The target was a nucleoid-associated protein of the YbaB/EbfC family from Actinomycetes.

Target sequence: MGATERPDVAAMRAYADELRQMFNRLQDEGLELHAKAKAVQVTETSPDGLVSVTVGARGELIRLDLDPRIYRRPDARALADTIAETARKAAAKAQENVMRILEPVIPADQFKAHLDGDVETVLARLADDMGGGR

Starting minibinder: MSLAEEARELEEIVRRTTNPRTRRLLERMLRLFRRFVRSGSEILARVVYRIMVPYAAVQEAIDEAERQ

Predicted structure:
Amino acid sequence: MGATERPDVAAMRAYADELRQMFNRLQDEGLELHAKAKAVQVTETSPDGLVSVTVGARGELIRLDLDPRIYRRPDARALADTIAETARKAAAKAQENVMRILEPVIPADQFKAHLDGDVETVLARLADDMGGGR
Amino acid sequence: MSLAEEARELEEIVRRTTNPRTRRLLERMLRLFRRFVRSGSEILARVVYRIMVPYAAVQEAIDEAERQ
């Protein structure tokens, strides 16, 4: 007991050490992980196989592929809806992949507190439309 | 909050931190934040922000507790 640290200060010091370790890892590995995240591309294909969309890490459209069968029964509204939905799915997967790559350097509890404004359901679920592409 | 607003907040935190050891580490954090902003990594810049703000706060609390 003599010169021992108070338990509340010890807890604060442990938390500060955890933050410092997270920073050190981010400093050491962050640029490599950033480069990997920037390289993310996702191709999504519509259920009928007629539309394929490739997007990059920010959800930006890189490539759109349309099967010639789309001309068989032309329907511009249906095609446009399919393209938009396929692109949304591709962008969501791209964001999931980016977050998976960056996860080792993102503090989970800090991430929850800041990210969602309060969409706690979004914090752990990369299937939802968190941040990046919007 | 915008990255520019976050940068200004981080700069103020560094400015008002009196513990020299703490301030030196915060300066390293601010430099990494700026590096990620320049490289276009908004996500990682915000991770630095989310580490730095609570780190500064908890170190101030430790310093105050040890003065008492």

Nothing here was measured experimentally; all structures and binding effects are computational predictions.

## Variant 1

The mutations were I51R, Y55H, Q59A and A65D. Binder I51 had nestled among target L19, M22 and F23, and Y55 against A16 and L19. The model indicated severely impaired binding. No reliable pose emerged to explain this, though arginine probably suited that hydrophobic patch poorly.

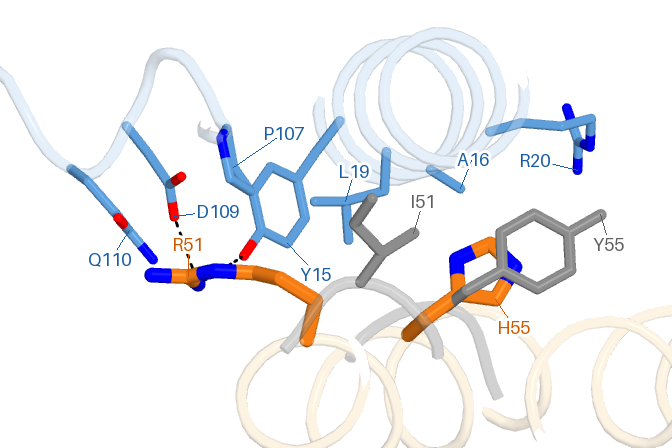
I51R and Y55H near target A16, L19 and R20, with old side chains gray, new ones orange and target residues blue. These views use one predicted model apiece and draw its polar contacts as dashes; the description keeps to bonds found in a majority of the models.

## Variant 2

F36G, V48R, R50K and Y55L came together. In helix 2, binder F36 had covered target L26, G30 and L31. The predicted result was a large loss relative to the starting design. L55 kept the tyrosine's partners, but G36 held nothing, and other helix 2 contacts with target F23 and L26 disappeared. Removing the ring may have loosened that helix's hold.

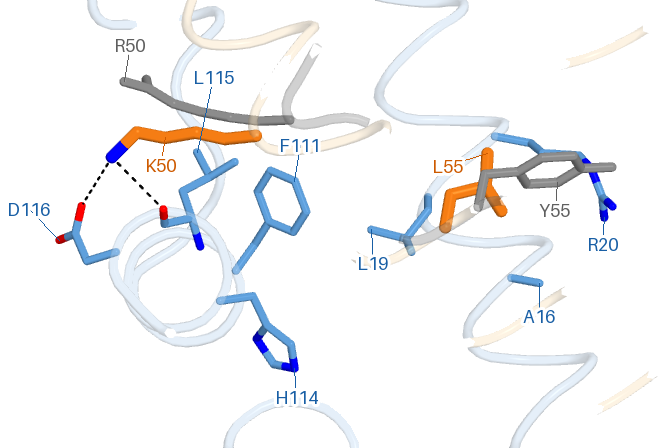
Y55L and R50K near target A16, L19 and L115.

## Variant 3

S39A and V47Q altered a binder residue whose backbone hydrogen-bonded to target H34, and a valine lying against target L26 and P107. The pair yielded a binder predicted to grip more firmly, and it became the working design. A39 kept the backbone bond. Q47 retained L26, reached I106 and hydrogen-bonded to Q110, H114 and the V105 backbone, while binder I43 gained target I106 and F111. Glutamine's reach and polar tip plausibly helped, although neither mutation was tested alone.

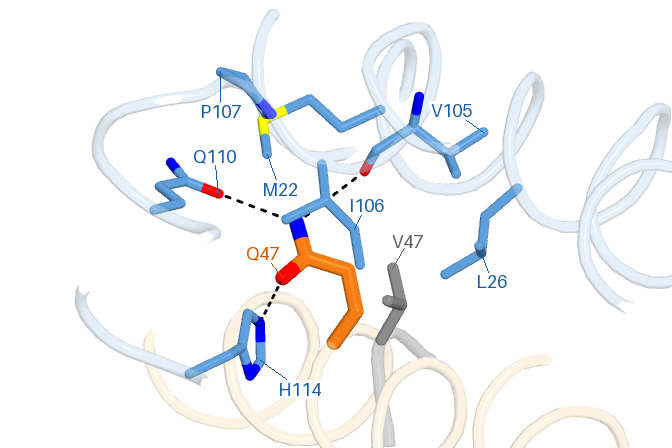
V47Q near target L26, V105, Q110 and H114.

## Variant 4

This variant combined F36M, G40S, L44K and A65E. Binder L44 had rested on target G30, H34 and I106, near the patch under F36. Predicted binding fell sharply. The pose shifted, M36 found no steady partner, and K44 and E65 formed salt bridges with target E29 and R6. These apparently could not replace the lost hydrophobic contacts.

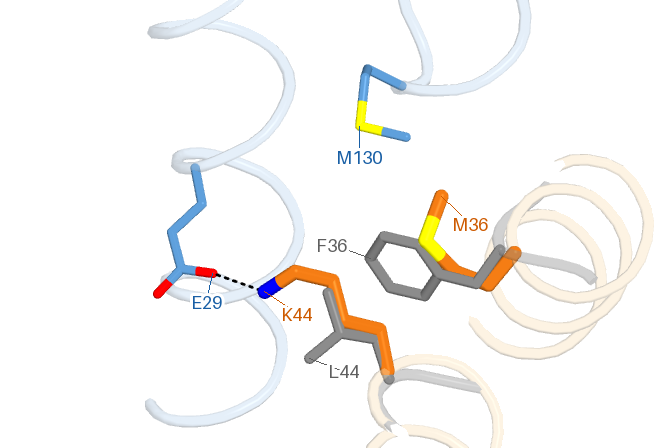
L44K and F36M with target E29 and M130, the old binder overlaid on the new pose.

## Variant 5

The mutations were S2T, I43L, Q47F and V58T. Binder I43 had touched target L102, I106, F111 and H114, and V58 had touched M12, Y15 and A16. With these in place, the binder roughly matched the working design in the model. L43 and T58 kept most partners. F47 lay against target L26, I106, P107 and Q110, perhaps making up in nonpolar contact for the missing hydrogen bonds.

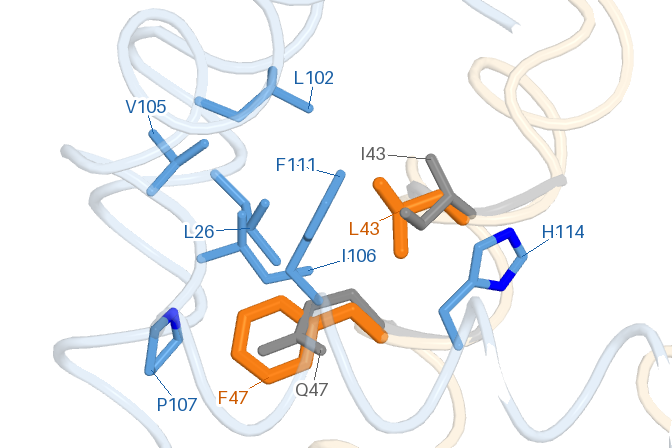
Q47F and I43L near target L26, I106 and F111.

## Variant 6

L44F, Q47Y, I51L and Y55Q all lay in helix 3, where binder I51 and Y55 had shared target L19. The model indicated impaired binding. F44 touched more of the target, but Y47 lacked the glutamine's hydrogen bonds and L51 lost L19. Q55 bonded to the backbone of target A16 and R20. A poorer fit probably outweighed these additions.

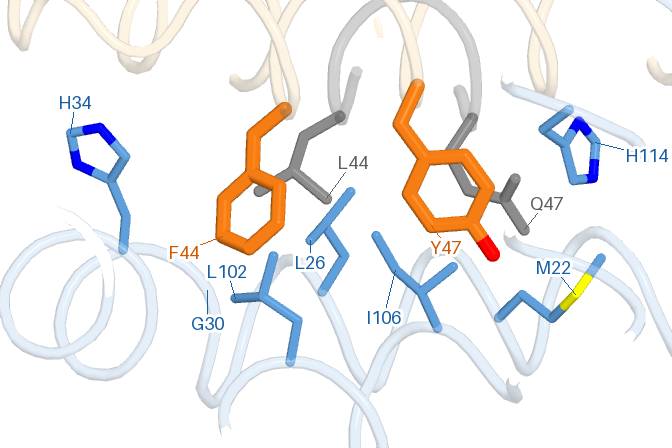
L44F and Q47Y near target L26, H34 and I106.

## Variant 7

E42D and Q47H changed a binder glutamate close to the like-charged target D118, and the hydrogen-bonding glutamine. The computed result was approximate parity with the working design. D42 had no steady contact. H47 preserved the bonds to target H114 and the V105 backbone, suggesting that histidine could stand in for glutamine.

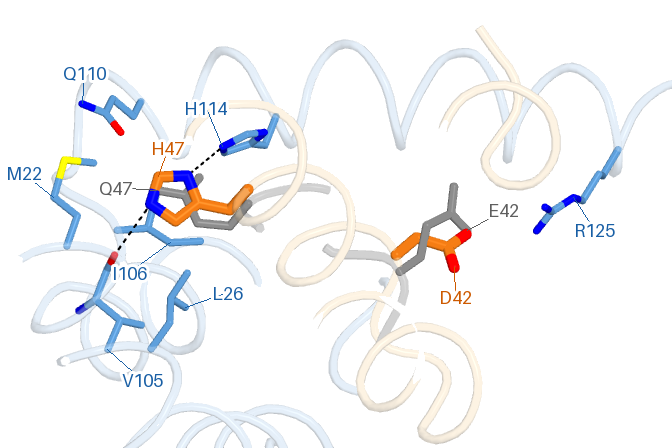
Q47H and E42D with target V105, H114 and R125.

## Variant 8

R35F, S41L, R46N and Q47S came next. Binder S41 had hydrogen-bonded to target H34, and R46 had formed a salt bridge with D118. The set yielded a binder predicted to grip less firmly. Both interactions vanished, and S47 kept only the bond to target V105. Serine was probably too short to reach L26 and I106, though the other losses could also have mattered.

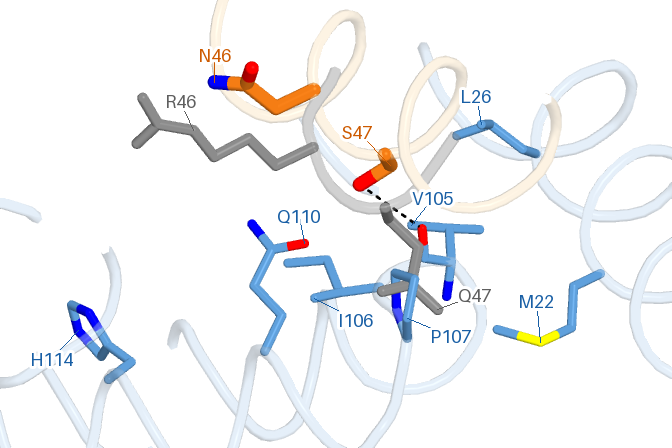
Q47S and R46N with target L26, V105 and I106.

## Variant 9

E42A, I43S, I51V and Q59R included the binder isoleucines that had faced target I106 and F111, and L19, M22 and F23, respectively. The variant reduced predicted binding. S43 only grazed target L102, V51 lost M22, and R59 approached the like-charged R13. Reduced hydrophobic cover and charge repulsion were both plausible causes.

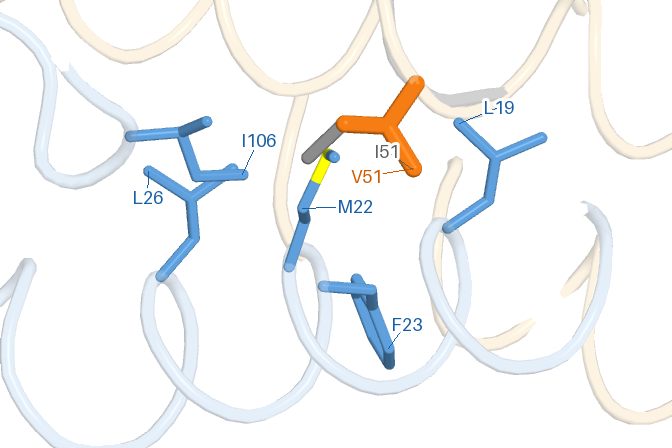
I51V near target L19, M22 and F23, the old binder overlaid on the new pose.

## Variant 10

The mutations were R50A, P54A, Q59M and A61R. Binder R50 had leaned on target H114, and P54 on Y15 and L19; Q59 and A61 had made only glancing contact. The new binder outperformed the working design in the model and replaced it. A54 kept L19, R61 met target M12, and binder Y49 and V53 gained target V119 and L123. Removing a bulky arginine and a helix-straining proline may have let helix 3 settle closer, but no mutation was isolated.

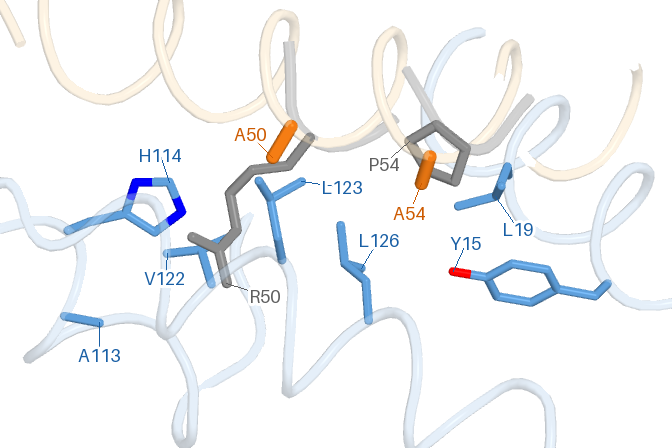
R50A and P54A near target L19, H114 and L123.

## Variant 11

I43L, L44F, Q47E and V58L altered helix 3, where binder I43, L44 and Q47 had all met target I106. The model indicated greatly impaired binding. All lost I106, E47 made no hydrogen bonds, and the contacts with target V119 and L123 disappeared. The bulky F44, also present in variant 6, may have displaced its neighbors.

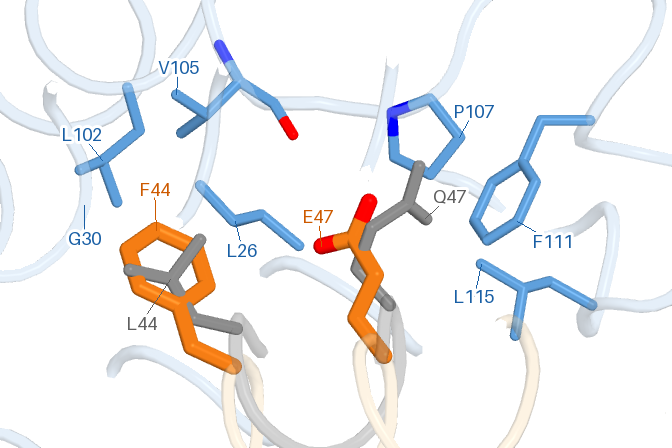
L44F and Q47E near target L26, L102 and P107.

## Variant 12

This variant carried L32N, I43M, R46Y and A54F. Binder L32 had touched target F23, L26 and Q27, and A54 only L19. The predicted result was a loss against the working design. N32 gave up L26, while F54 left L19 for Y15 and the region around V119. Binder Q47 lost its bond to target H114, possibly because the new bulk disturbed helix 3.

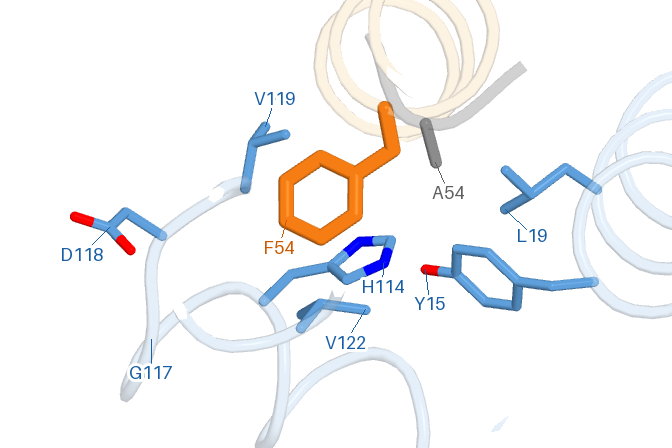
A54F near target Y15, L19 and V119.

## Variant 13

R35K, F36I, I43L and I51K included the binder's cover for target L26, G30 and L31 (F36) and for L19, M22 and F23 (I51). They yielded a binder predicted to grip far less firmly. I36 retained only L31, K51 lost L19 and F23, and binder Q47 lost its hydrogen bonds. Losing the ring and placing a charge on hydrophobic surface were both likely costs.

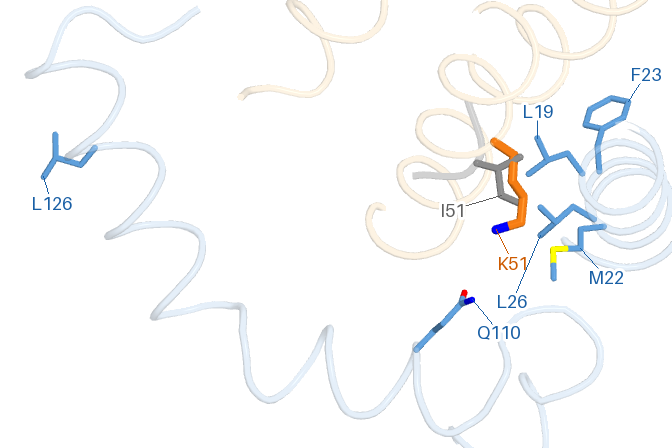
I51K near target L19, M22 and F23.

## Variant 14

I43L and V58T changed binder residues that had touched target I106, F111 and H114, and M12, Y15 and A16, respectively. They did essentially nothing to predicted binding. L43 traded I106 for L115, and T58 lost A16. As in variant 5, replacements of similar size seemed tolerated.

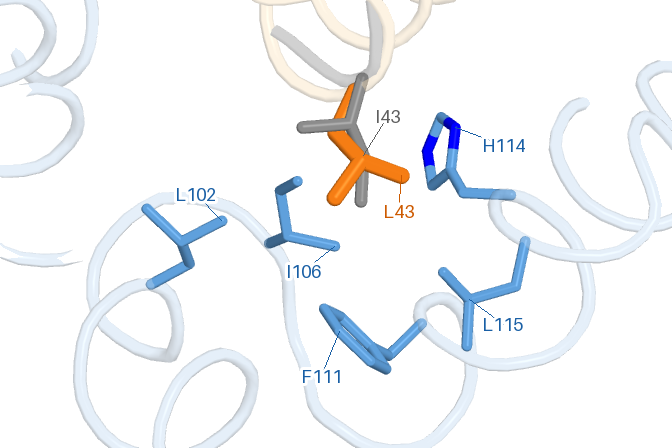
I43L near target I106, F111 and L115.

## Variant 15

The mutations were A39N, S41N, A54Y and Y55L. Binder A39 and S41 had hydrogen-bonded to target H34, while A54 and Y55 had covered L19. The variant fell far short of the working design in the model. N41 and L55 kept their partners, but N39 lost its bond. Y54 reached target Q110 and V122, and the bond from binder Q47 to target H114 broke, again suggesting crowding by a ring at position 54.

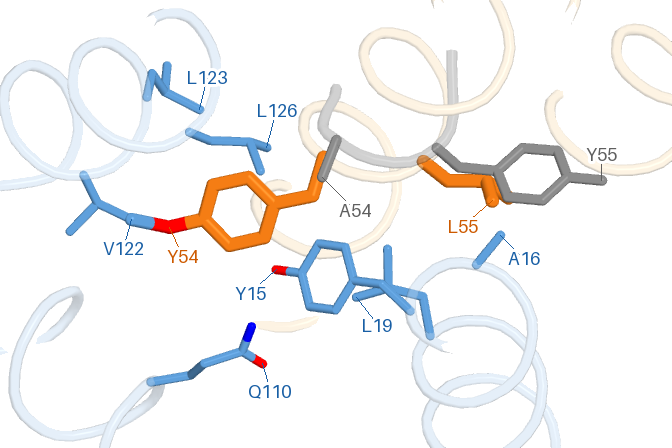
A54Y and Y55L near target A16, L19 and V122.

## Variant 16

R28S, L32E, L44V and A50M came together. Binder R28 and L32 had both met target F23 and Q27, and L44 had met G30, H34 and I106. The model indicated impaired binding. S28 and V44 only brushed the target, and E32 lost L26. M50 reached target H114, V119 and V122, apparently without compensating.

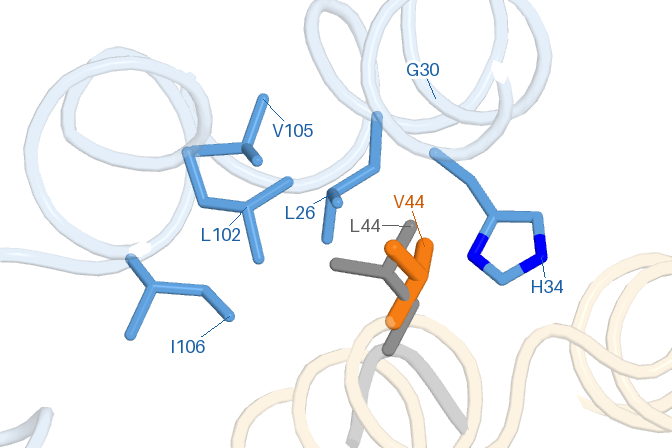
L44V near target G30, H34 and I106.

## Variant 17

The mutations were L32F, R46L, Q47E and R61K. Binder R46 had only skimmed target H114 and V119, while Q47 had bonded to H114 and V105. The predicted result was approximate parity with the working design. F32 lost target L26, but L46 lay against V119 and V122, and E47 bonded to H114 and formed a salt bridge with R125. Compared with variant 11, this suggested that glutamate's fit depended on its neighbors.

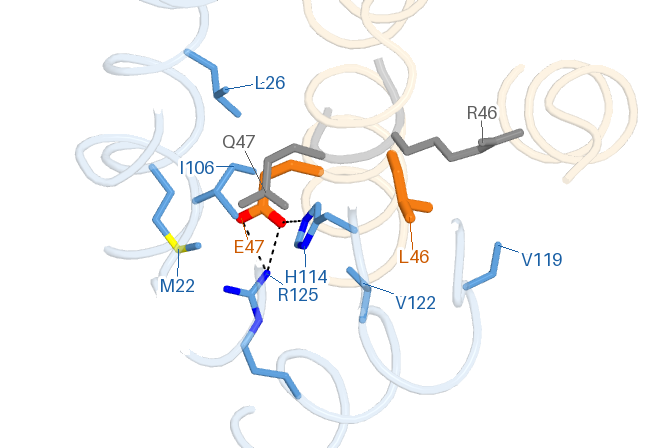
Q47E and R46L near target H114, V119 and R125.

## What the predictions favor

The best design was variant 10, which carried S39A, V47Q, R50A, P54A, Q59M and A61R and was predicted to bind better than the starting design.

Final sequence: MSLAEEARELEEIVRRTTNPRTRRLLERMLRLFRRFVRAGSEILARQVYAIMVAYAAVMERIDEAERQ

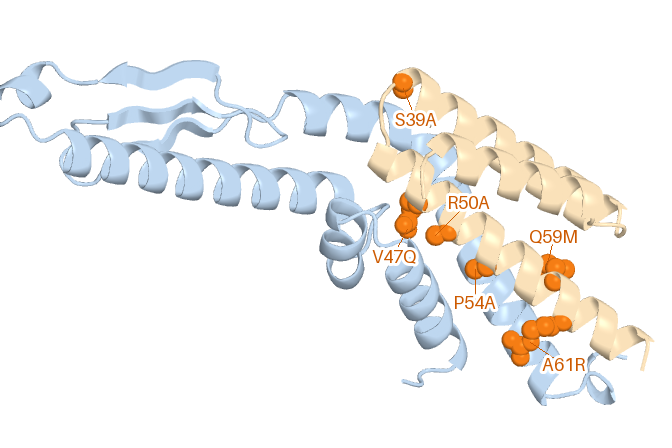
The final complex, with the target pale blue, the binder pale orange and side chains changed from the start shown as orange spheres.

The predictions favored a largely hydrophobic face over target L19, M22, F23, L26 and I106, edged by hydrogen bonds to H34, V105 and H114. Binder F36, L44, I51 and Y55 appeared to carry it: every variant replacing one fared worse, although always alongside other mutations.

Binder position 47 suited glutamine, with histidine, phenylalanine or glutamate tolerated in some combinations. Position 43 accepted isoleucine or leucine, 32 leucine or phenylalanine, and 58 valine or threonine. Alanines at 50 and 54 accompanied added contact with target V119 and L123. The predictions argued against charges at 44 or 51, rings at 44 or 54, polar replacements at 32, and shortening the side chains that covered the target's hydrophobic surface.